Replacing Side Chains in a Nanobody Against a Ginger Protein

The surface covered by this nanobody comprised two helical stretches and their adjoining loops, with histidines and a proline set among small side chains and accessible backbone. It belonged to a bifunctional inhibitor/plant lipid transfer protein/seed storage helical domain-containing protein from ginger, Zingiber officinale. Every binding outcome was computed from the interface of a predicted structure, and nothing was measured.

Target sequence: MTCADVRKIVGTSCVNYVTGKEAHASPTCCAAVHDLQARTPTTAMRRLVCNCLKTEATRIKNIQDQLLAALPGQCAVSLSFRLSVHIDCASIP

Starting nanobody: QVQLVESGGGLVQAGGSLRLSCAASGFTISTYNMYWYRQAPGKEREWVAAISPDGSSAEYADSVKGRFTISRDNAKNTVYLQMNSLKPEDTAVYYCYVYKDSEYWGQGTQVTVSA

Structure prediction before any mutation:
Amino acid sequence: MTCADVRKIVGTSCVNYVTGKEAHASPTCCAAVHDLQARTPTTAMRRLVCNCLKTEATRIKNIQDQLLAALPGQCAVSLSFRLSVHIDCASIP
Amino acid sequence: QVQLVESGGGLVQAGGSLRLSCAASGFTISTYNMYWYRQAPGKEREWVAAISPDGSSAEYADSVKGRFTISRDNAKNTVYLQMNSLKPEDTAVYYCYVYKDSEYWGQGTQVTVSA
């Protein structure tokens, strides 16, 4: 799985939520989150996706860290770590 | 207080249909995305379907796409899941879910599909 694959899955579907333009993550955004979760059963794959998404995040102005941290709950995804624009992808399990 | 109460589960033969309802109280669903999840014995809970506040957009897990339809009636504060062409693999407890200020889950309704 490549960063191009990750970009195709997510697109811009979560941008309005994480920038505060929408109060809640859309069904399309959450479908993308679930698809990425299903495609990343190993730590190495999750770290790859993390790096891909972090690169994409540098192109998006005004991501609100608190909204990003709430995204797993919005989509009912359990993570053992907190999402953040400052995340260290090498440290995620 | 926020409550979600699922109903409509039961025993059905493969190929059959069921319609689940999720009655919400303690808040008005009209501005929230609403979700269905399911959990089969010994498995992790999985996403099934999601619907936007006005019902104009719906998304489905690949395993149910084309067979299940999520809908909502905001005037009745209720969400539905129409399940057609049911398979034994659809056997699970089905949960209604919303995120507003935190996660809220219903108690679930059992769906059992016999061969």
């Amino acid at each position: 799985m490549t960063c191009a694959d990750v970009r195709k899955i997510v697109g811009t579907s979560c941008v309005n939520y994480v920038t505060g333009k929408e109060a809640h993550a859309s069904p399309t955004c959450c479908a993308a989150v679930h698809d990425l979760q299903a495609r990343t059963p190993t730590t190495a794959m999750r770290r790859l996706v993390c790096n891909c998404l972090k690169t994409e995040a540098t192109r998006i102005k005004n991501i609100q860290d608190q909204l990003l941290a709430a995204l797993p709950g919005q989509c009912a995804v359990s993570l053992s770590f907190r999402l953040s624009v400052h995340i260290d992808c090498a440290s995620i399990p | 207080q926020v409550q979600l109460v699922e109903s409509g589960g039961g025993l059905v033969q493969a190929g059959g249909s069921l319609r689940l309802s999720c009655a919400a109280s303690g808040f008005t669903i009209s501005t929230y995305n609403m979700y269905w999840y399911r959990q089969a014995p010994g498995k992790e809970r999985e996403w099934v379907a999601a619907i936007s506040p006005d019902g104009s957009s719906a998304e489905y897990a690949d395993s149910v796409k084309g067979r299940f339809t999520i809908s909502r009636d905001n005037a009745k504060n209720t969400v539905y899941l129409q399940m057609n062409s049911l398979k034994p693999e659809d056997t699970a407890v089905y949960y209604c879910y919303v995120y507003k200020d935190s996660e809220y889950w219903g108690q679930g309704t059992q769906v059992t599909v016999s061969a």

Numbering ran sequentially along each chain, without an antibody scheme. Each mutant carried one replacement in the template, the best nanobody so far.

The first mutant, I51Y, changed a CDR2 isoleucine that grazed target P27. It ranked worse than the starting design and could not be placed confidently on the target. This position usually faces the nanobody core, where a ring may have fitted poorly.

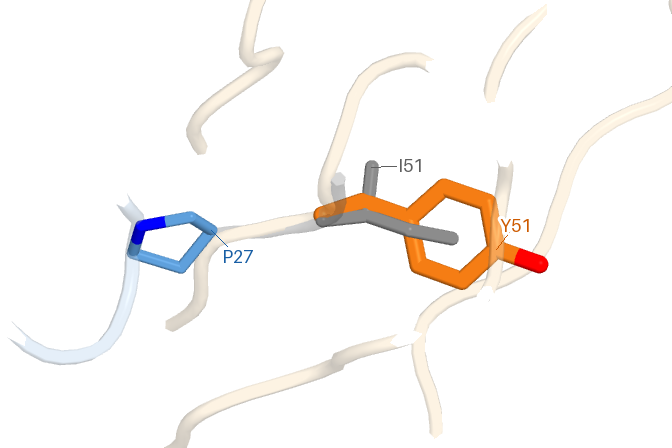
I51Y beside target P27, with the old side chain gray, the new one orange and the target blue. In every panel, a dashed line is a polar contact in that particular model; some don't hold up in repeat predictions, and the text doesn't count them.

A58T replaced a CDR2 alanine with no lasting target contact. Computed binding went up, and the mutant became the template. Threonine made no lasting contact either, so any benefit was probably indirect, perhaps through its preference for an extended strand.

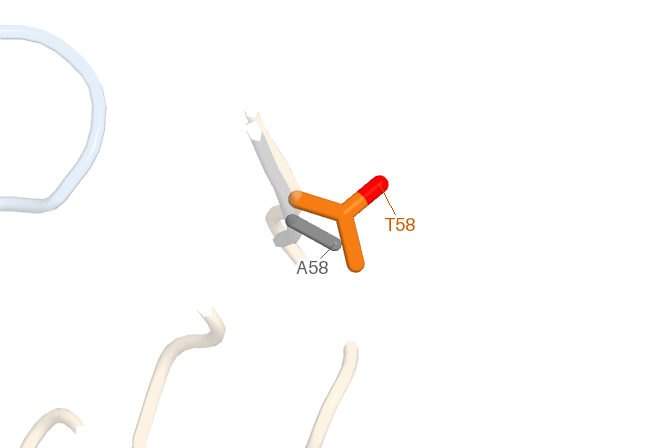
A58T, with no target residue close enough to draw.

E59D shortened a CDR2 glutamate that lay against target P27, T28 and A31 and hydrogen-bonded to T28. The mutant was predicted to bind far more weakly and had no reliable pose. Since aspartate kept the charge, reach seemed to matter.

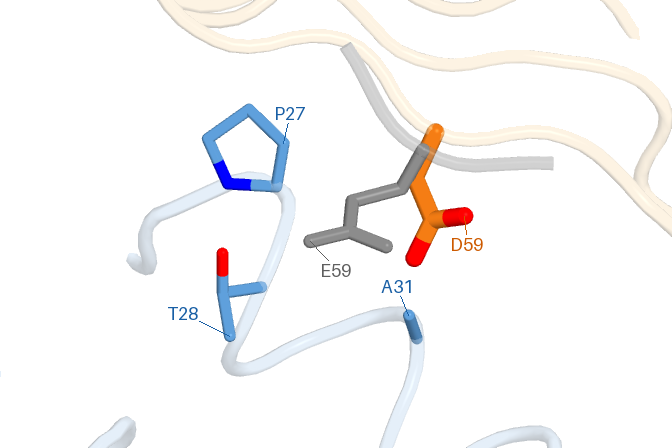
E59D with target P27, T28 and A31.

Y35R exchanged a CDR1 tyrosine that, in this template, rested on target C30 and hydrogen-bonded to the backbone of target A25. Computed binding fell sharply, and no convincing complex emerged. A flexible, charged side chain probably suited this nonpolar contact poorly.

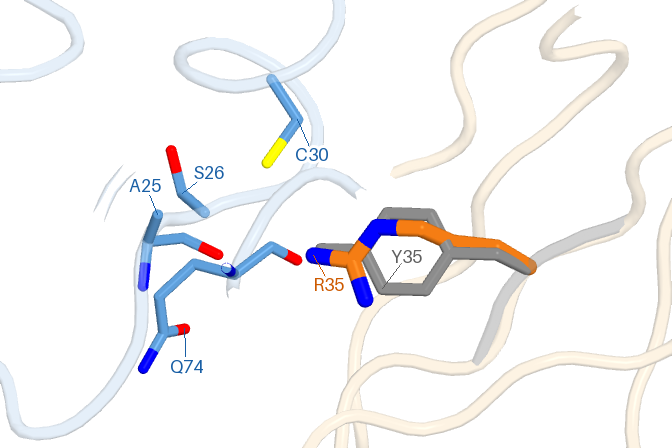
Y35R laid onto the template's pose, with target A25, S26, C30 and Q74.

S102G removed a CDR3 side chain that had no consistent partner on the target. The ranking stayed about the same, and the template was kept. Glycine also found no partner, suggesting that the serine contributed little.

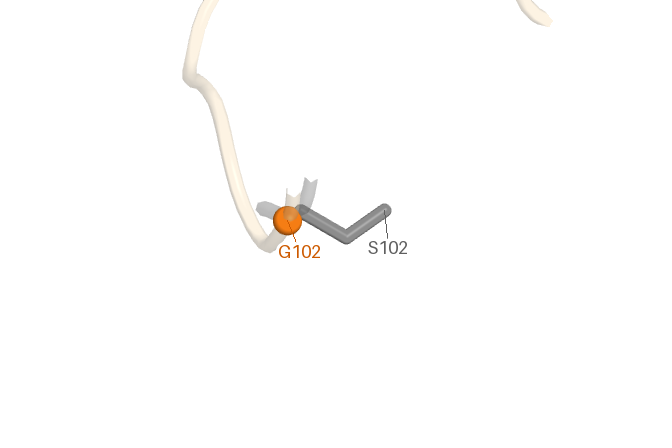
S102G, with no target residue within drawing range.

S56D put a negative charge in CDR2, in place of a serine without steady contacts. By the model, the mutant was far less likely to bind, and its placement was uncertain. The contacts did not explain the loss.

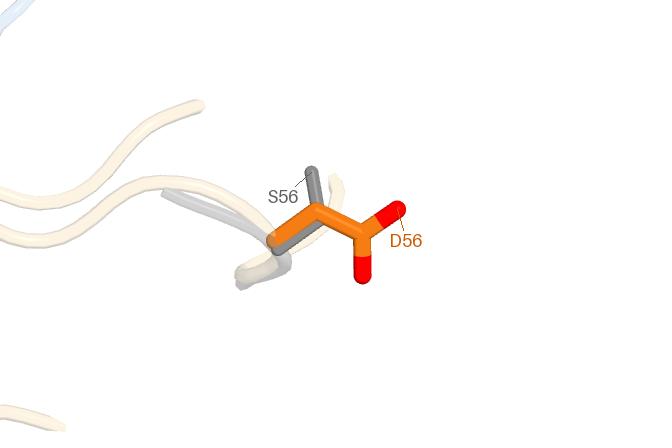
S56D, with no target residue near enough to show.

E59W swapped the glutamate beside target P27, T28 and A31 for tryptophan. It ranked far worse, with no dependable pose. The bulky indole presumably could neither fit the same space nor reproduce the hydrogen bond to T28.

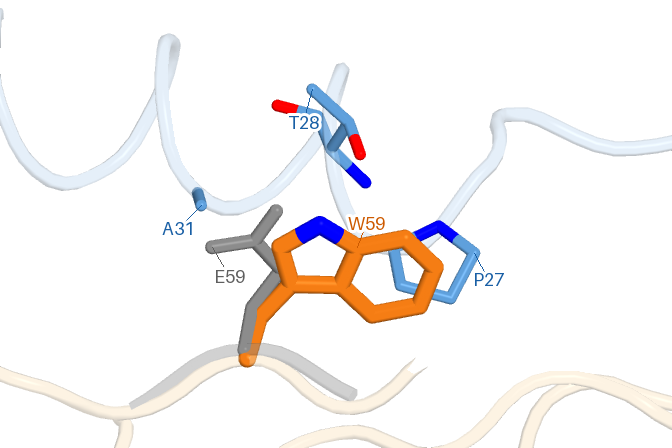
E59W overlaid on the template's pose, beside target P27, T28 and A31.

Y32W enlarged the CDR1 ring that leaned on target H24. The replacement was predicted to impair binding. Tryptophan still met H24, but binder Y35 lost its hydrogen bond to target A25, possibly a sign that the larger ring had shifted the fit.

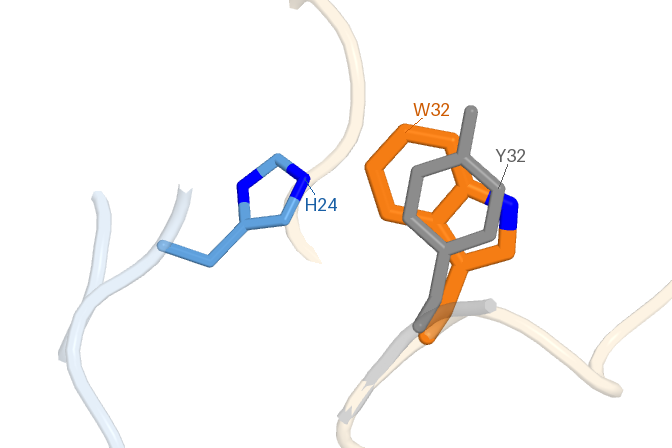
Y32W with target H24.

I51F introduced phenylalanine where isoleucine brushed target P27. Computed binding dropped steeply, and the model settled on no pose. Both aromatic replacements had now lost ground, which pointed to the ring rather than the tyrosine hydroxyl.

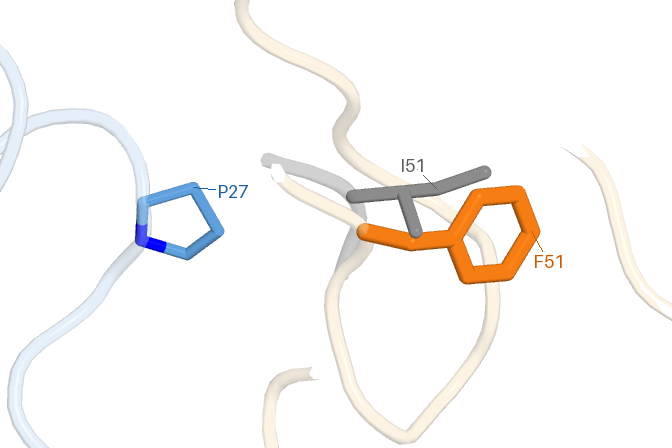
I51F with target P27.

Y35A cut the tyrosine contacting target A25 and C30 down to a methyl side chain. The mutant was predicted to bind much more weakly and could not be positioned reliably. Removing the ring probably left a gap over C30.

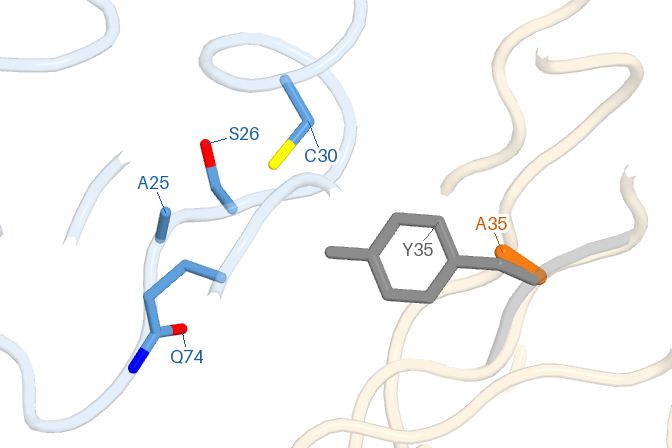
Y35A laid onto the template's pose, near target A25, S26, C30 and Q74.

I51T placed a smaller, polar residue at the edge of target P27. Computed binding was essentially unchanged, so the template kept isoleucine. The faint contact persisted, and threonine, which shares isoleucine's beta branch, may have supported the backbone similarly.

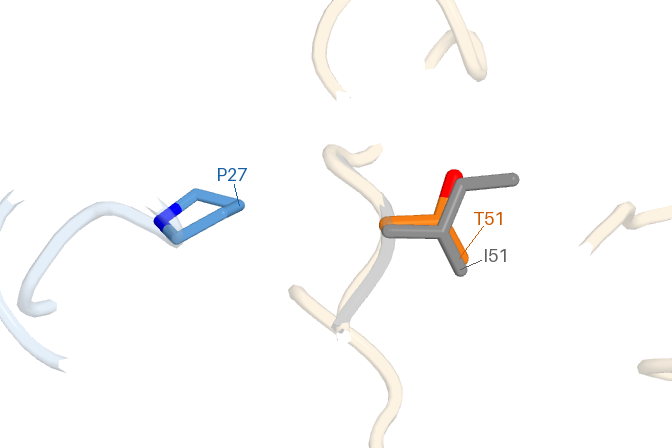
I51T with target P27.

I51L exchanged the same isoleucine, next to target P27, for its isomer. The mutant ranked worse. Leucine still skimmed P27, while the hydrogen bond from binder Y35 to target A25 disappeared. Together, the replacements at position 51 suggested that beta branching mattered more than hydrophobicity.

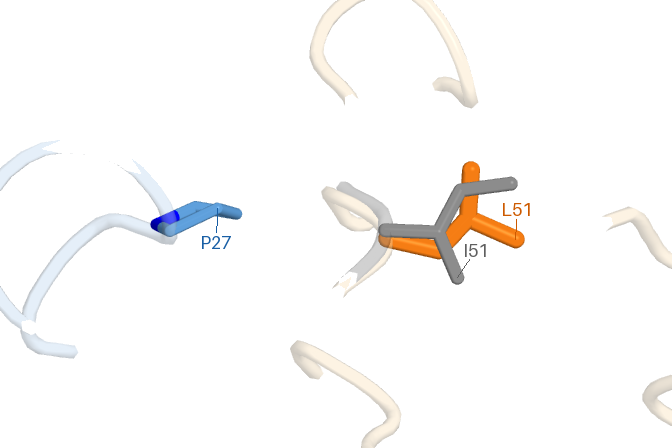
I51L with target P27.

Y97M replaced a CDR3 tyrosine that hydrogen-bonded to the backbone of target G73 and lay against target A76. The model judged binding far less likely and gave no trustworthy pose. Methionine had neither the rigid ring nor the hydroxyl, and either loss could have been responsible.

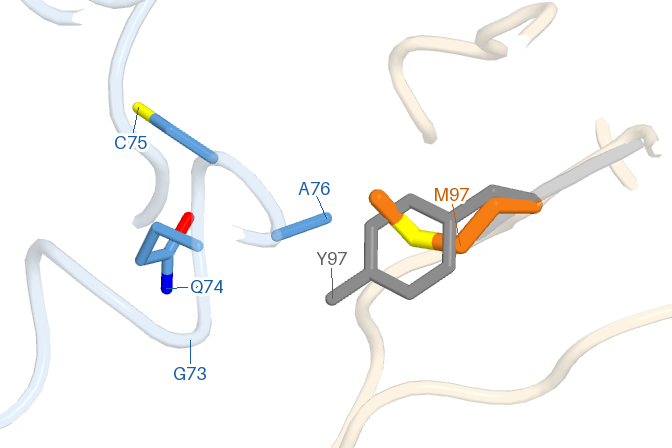
Y97M superimposed on the template's pose, with target G73, Q74, C75 and A76.

E59R reversed the charge of the glutamate bonded to target T28. It was predicted to impair binding severely, leaving the arrangement of the complex unresolved. With aspartate and tryptophan also disfavored, the site appeared to need both glutamate's length and its carboxylate.

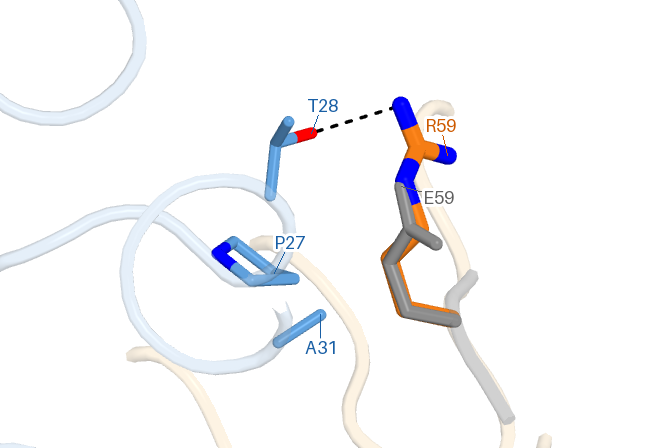
E59R with target P27, T28 and A31.

E103P substituted proline for a CDR3 glutamate that touched target G73. The mutant was predicted to bind more tightly and became the template, retaining A58T. Proline made no persistent target contact. It may have stiffened the loop or removed an awkwardly placed charge, but the contacts established neither.

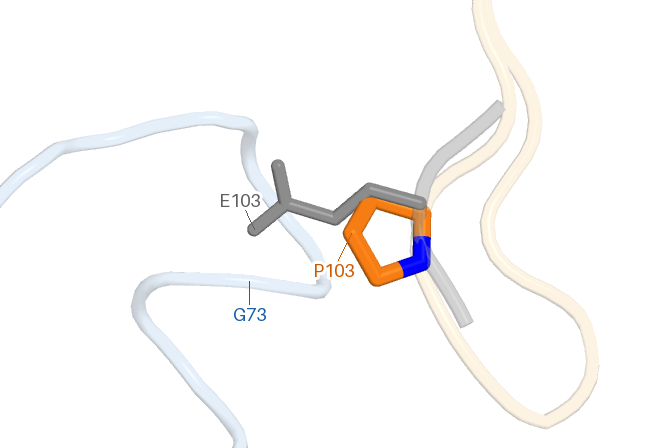
E103P with target G73.

Y97N put a short amide in place of the tyrosine spanning target G73 and A76. It ranked far worse, with no clear binding pose. Asparagine could donate a hydrogen bond but probably lacked the reach and packing surface of tyrosine.

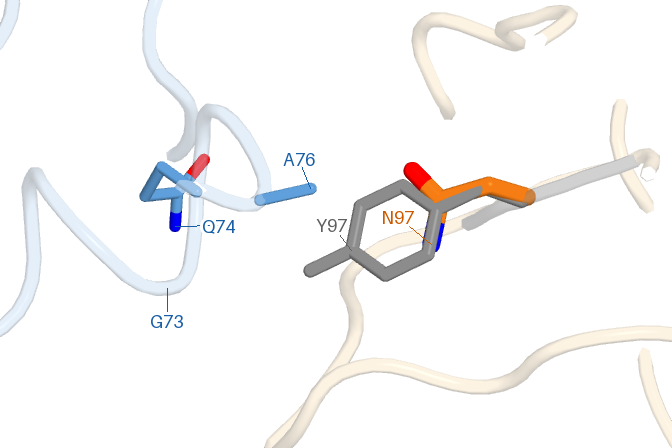
Y97N laid onto the template's pose, with target G73, Q74 and A76.

S52R replaced a small CDR2 serine that sat against target P27. Computed binding went down sharply, even though arginine kept that contact and formed a salt bridge with target E22. An exposed ion pair may have been too little compensation for accommodating so large a side chain.

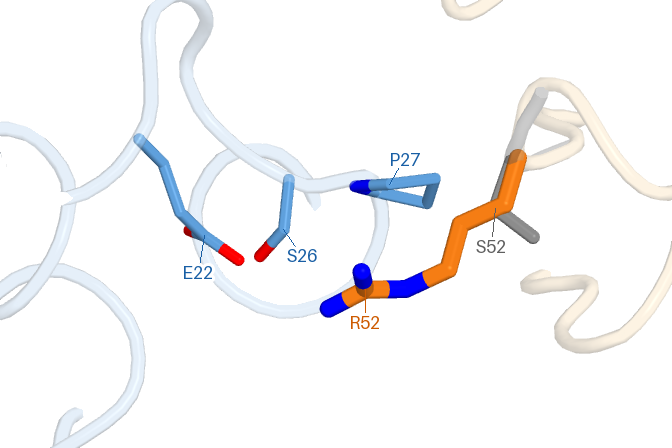
S52R with target E22, S26 and P27.

Y35F removed the hydroxyl from the tyrosine that bonded to the backbone of target A25 and covered target C30. The mutant ranked better and became the template. Phenylalanine gave up the hydrogen bond but stayed against C30. Alongside the arginine and alanine results, this suggested that the ring did the useful work, while the hydroxyl may not have repaid the cost of shedding water.

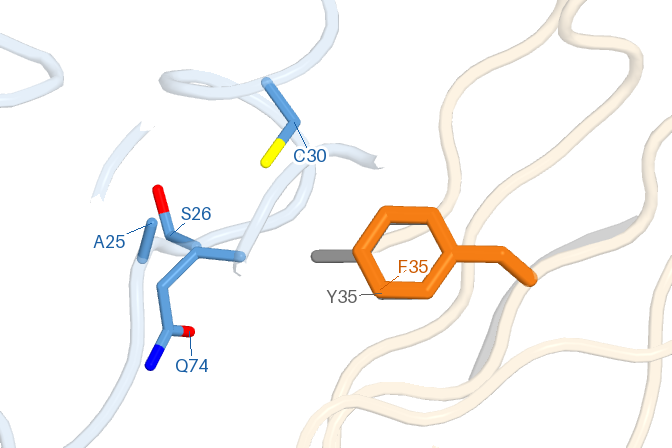
Y35F with target A25, S26, C30 and Q74.

N33Y changed a CDR1 asparagine that hydrogen-bonded to the backbone of target A25 and touched target P27. The mutant was predicted to bind far more weakly and had no well-defined pose. Tyrosine was probably too long to preserve that close approach to the backbone.

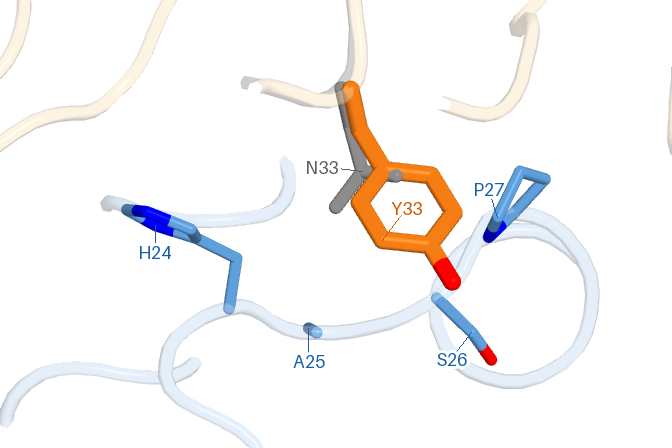
N33Y with target H24, A25, S26 and P27.

The best design was A58T+E103P+Y35F, which ranked far better than the starting nanobody and had a confidently predicted interface.

Final nanobody: QVQLVESGGGLVQAGGSLRLSCAASGFTISTYNMFWYRQAPGKEREWVAAISPDGSSTEYADSVKGRFTISRDNAKNTVYLQMNSLKPEDTAVYYCYVYKDSPYWGQGTQVTVSA

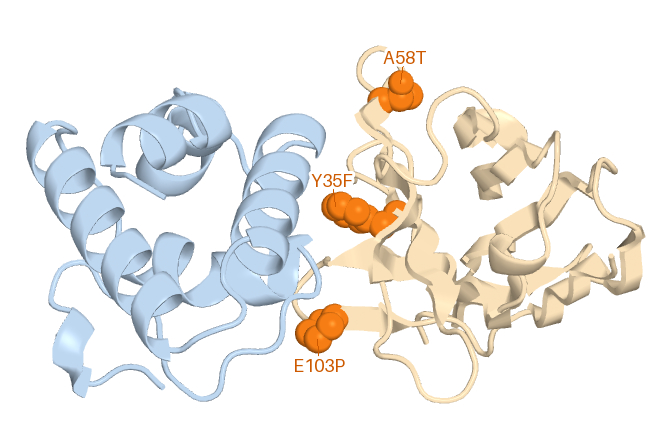
The final complex, with the target pale blue, the binder pale orange and the side chains changed by A58T+E103P+Y35F as orange spheres.

Overall, the predictions favored a binder that combined aromatic packing with closely fitted polar groups. They preferred phenylalanine at position 35 over target C30, tyrosine at 97 against target G73 and A76, glutamate at 59 reaching target T28, and the compact N33 and S52 around target P27. Binder Y32 suited target H24 better than tryptophan did. The binder's framework residues Y37, W47 and W105 together covered target A31, H34, C75 and A76, and binder A50 and Y99 completed the interface, although none of these was varied.

At the binder's margins, the predictions favored a beta-branched residue at 51, threonine at 58 and proline at 103. They disfavored rings or leucine at 51, aspartate at 56, bulky replacements at 33 and 52, loss of the ring at 35 or 97, and every tested departure from glutamate at 59.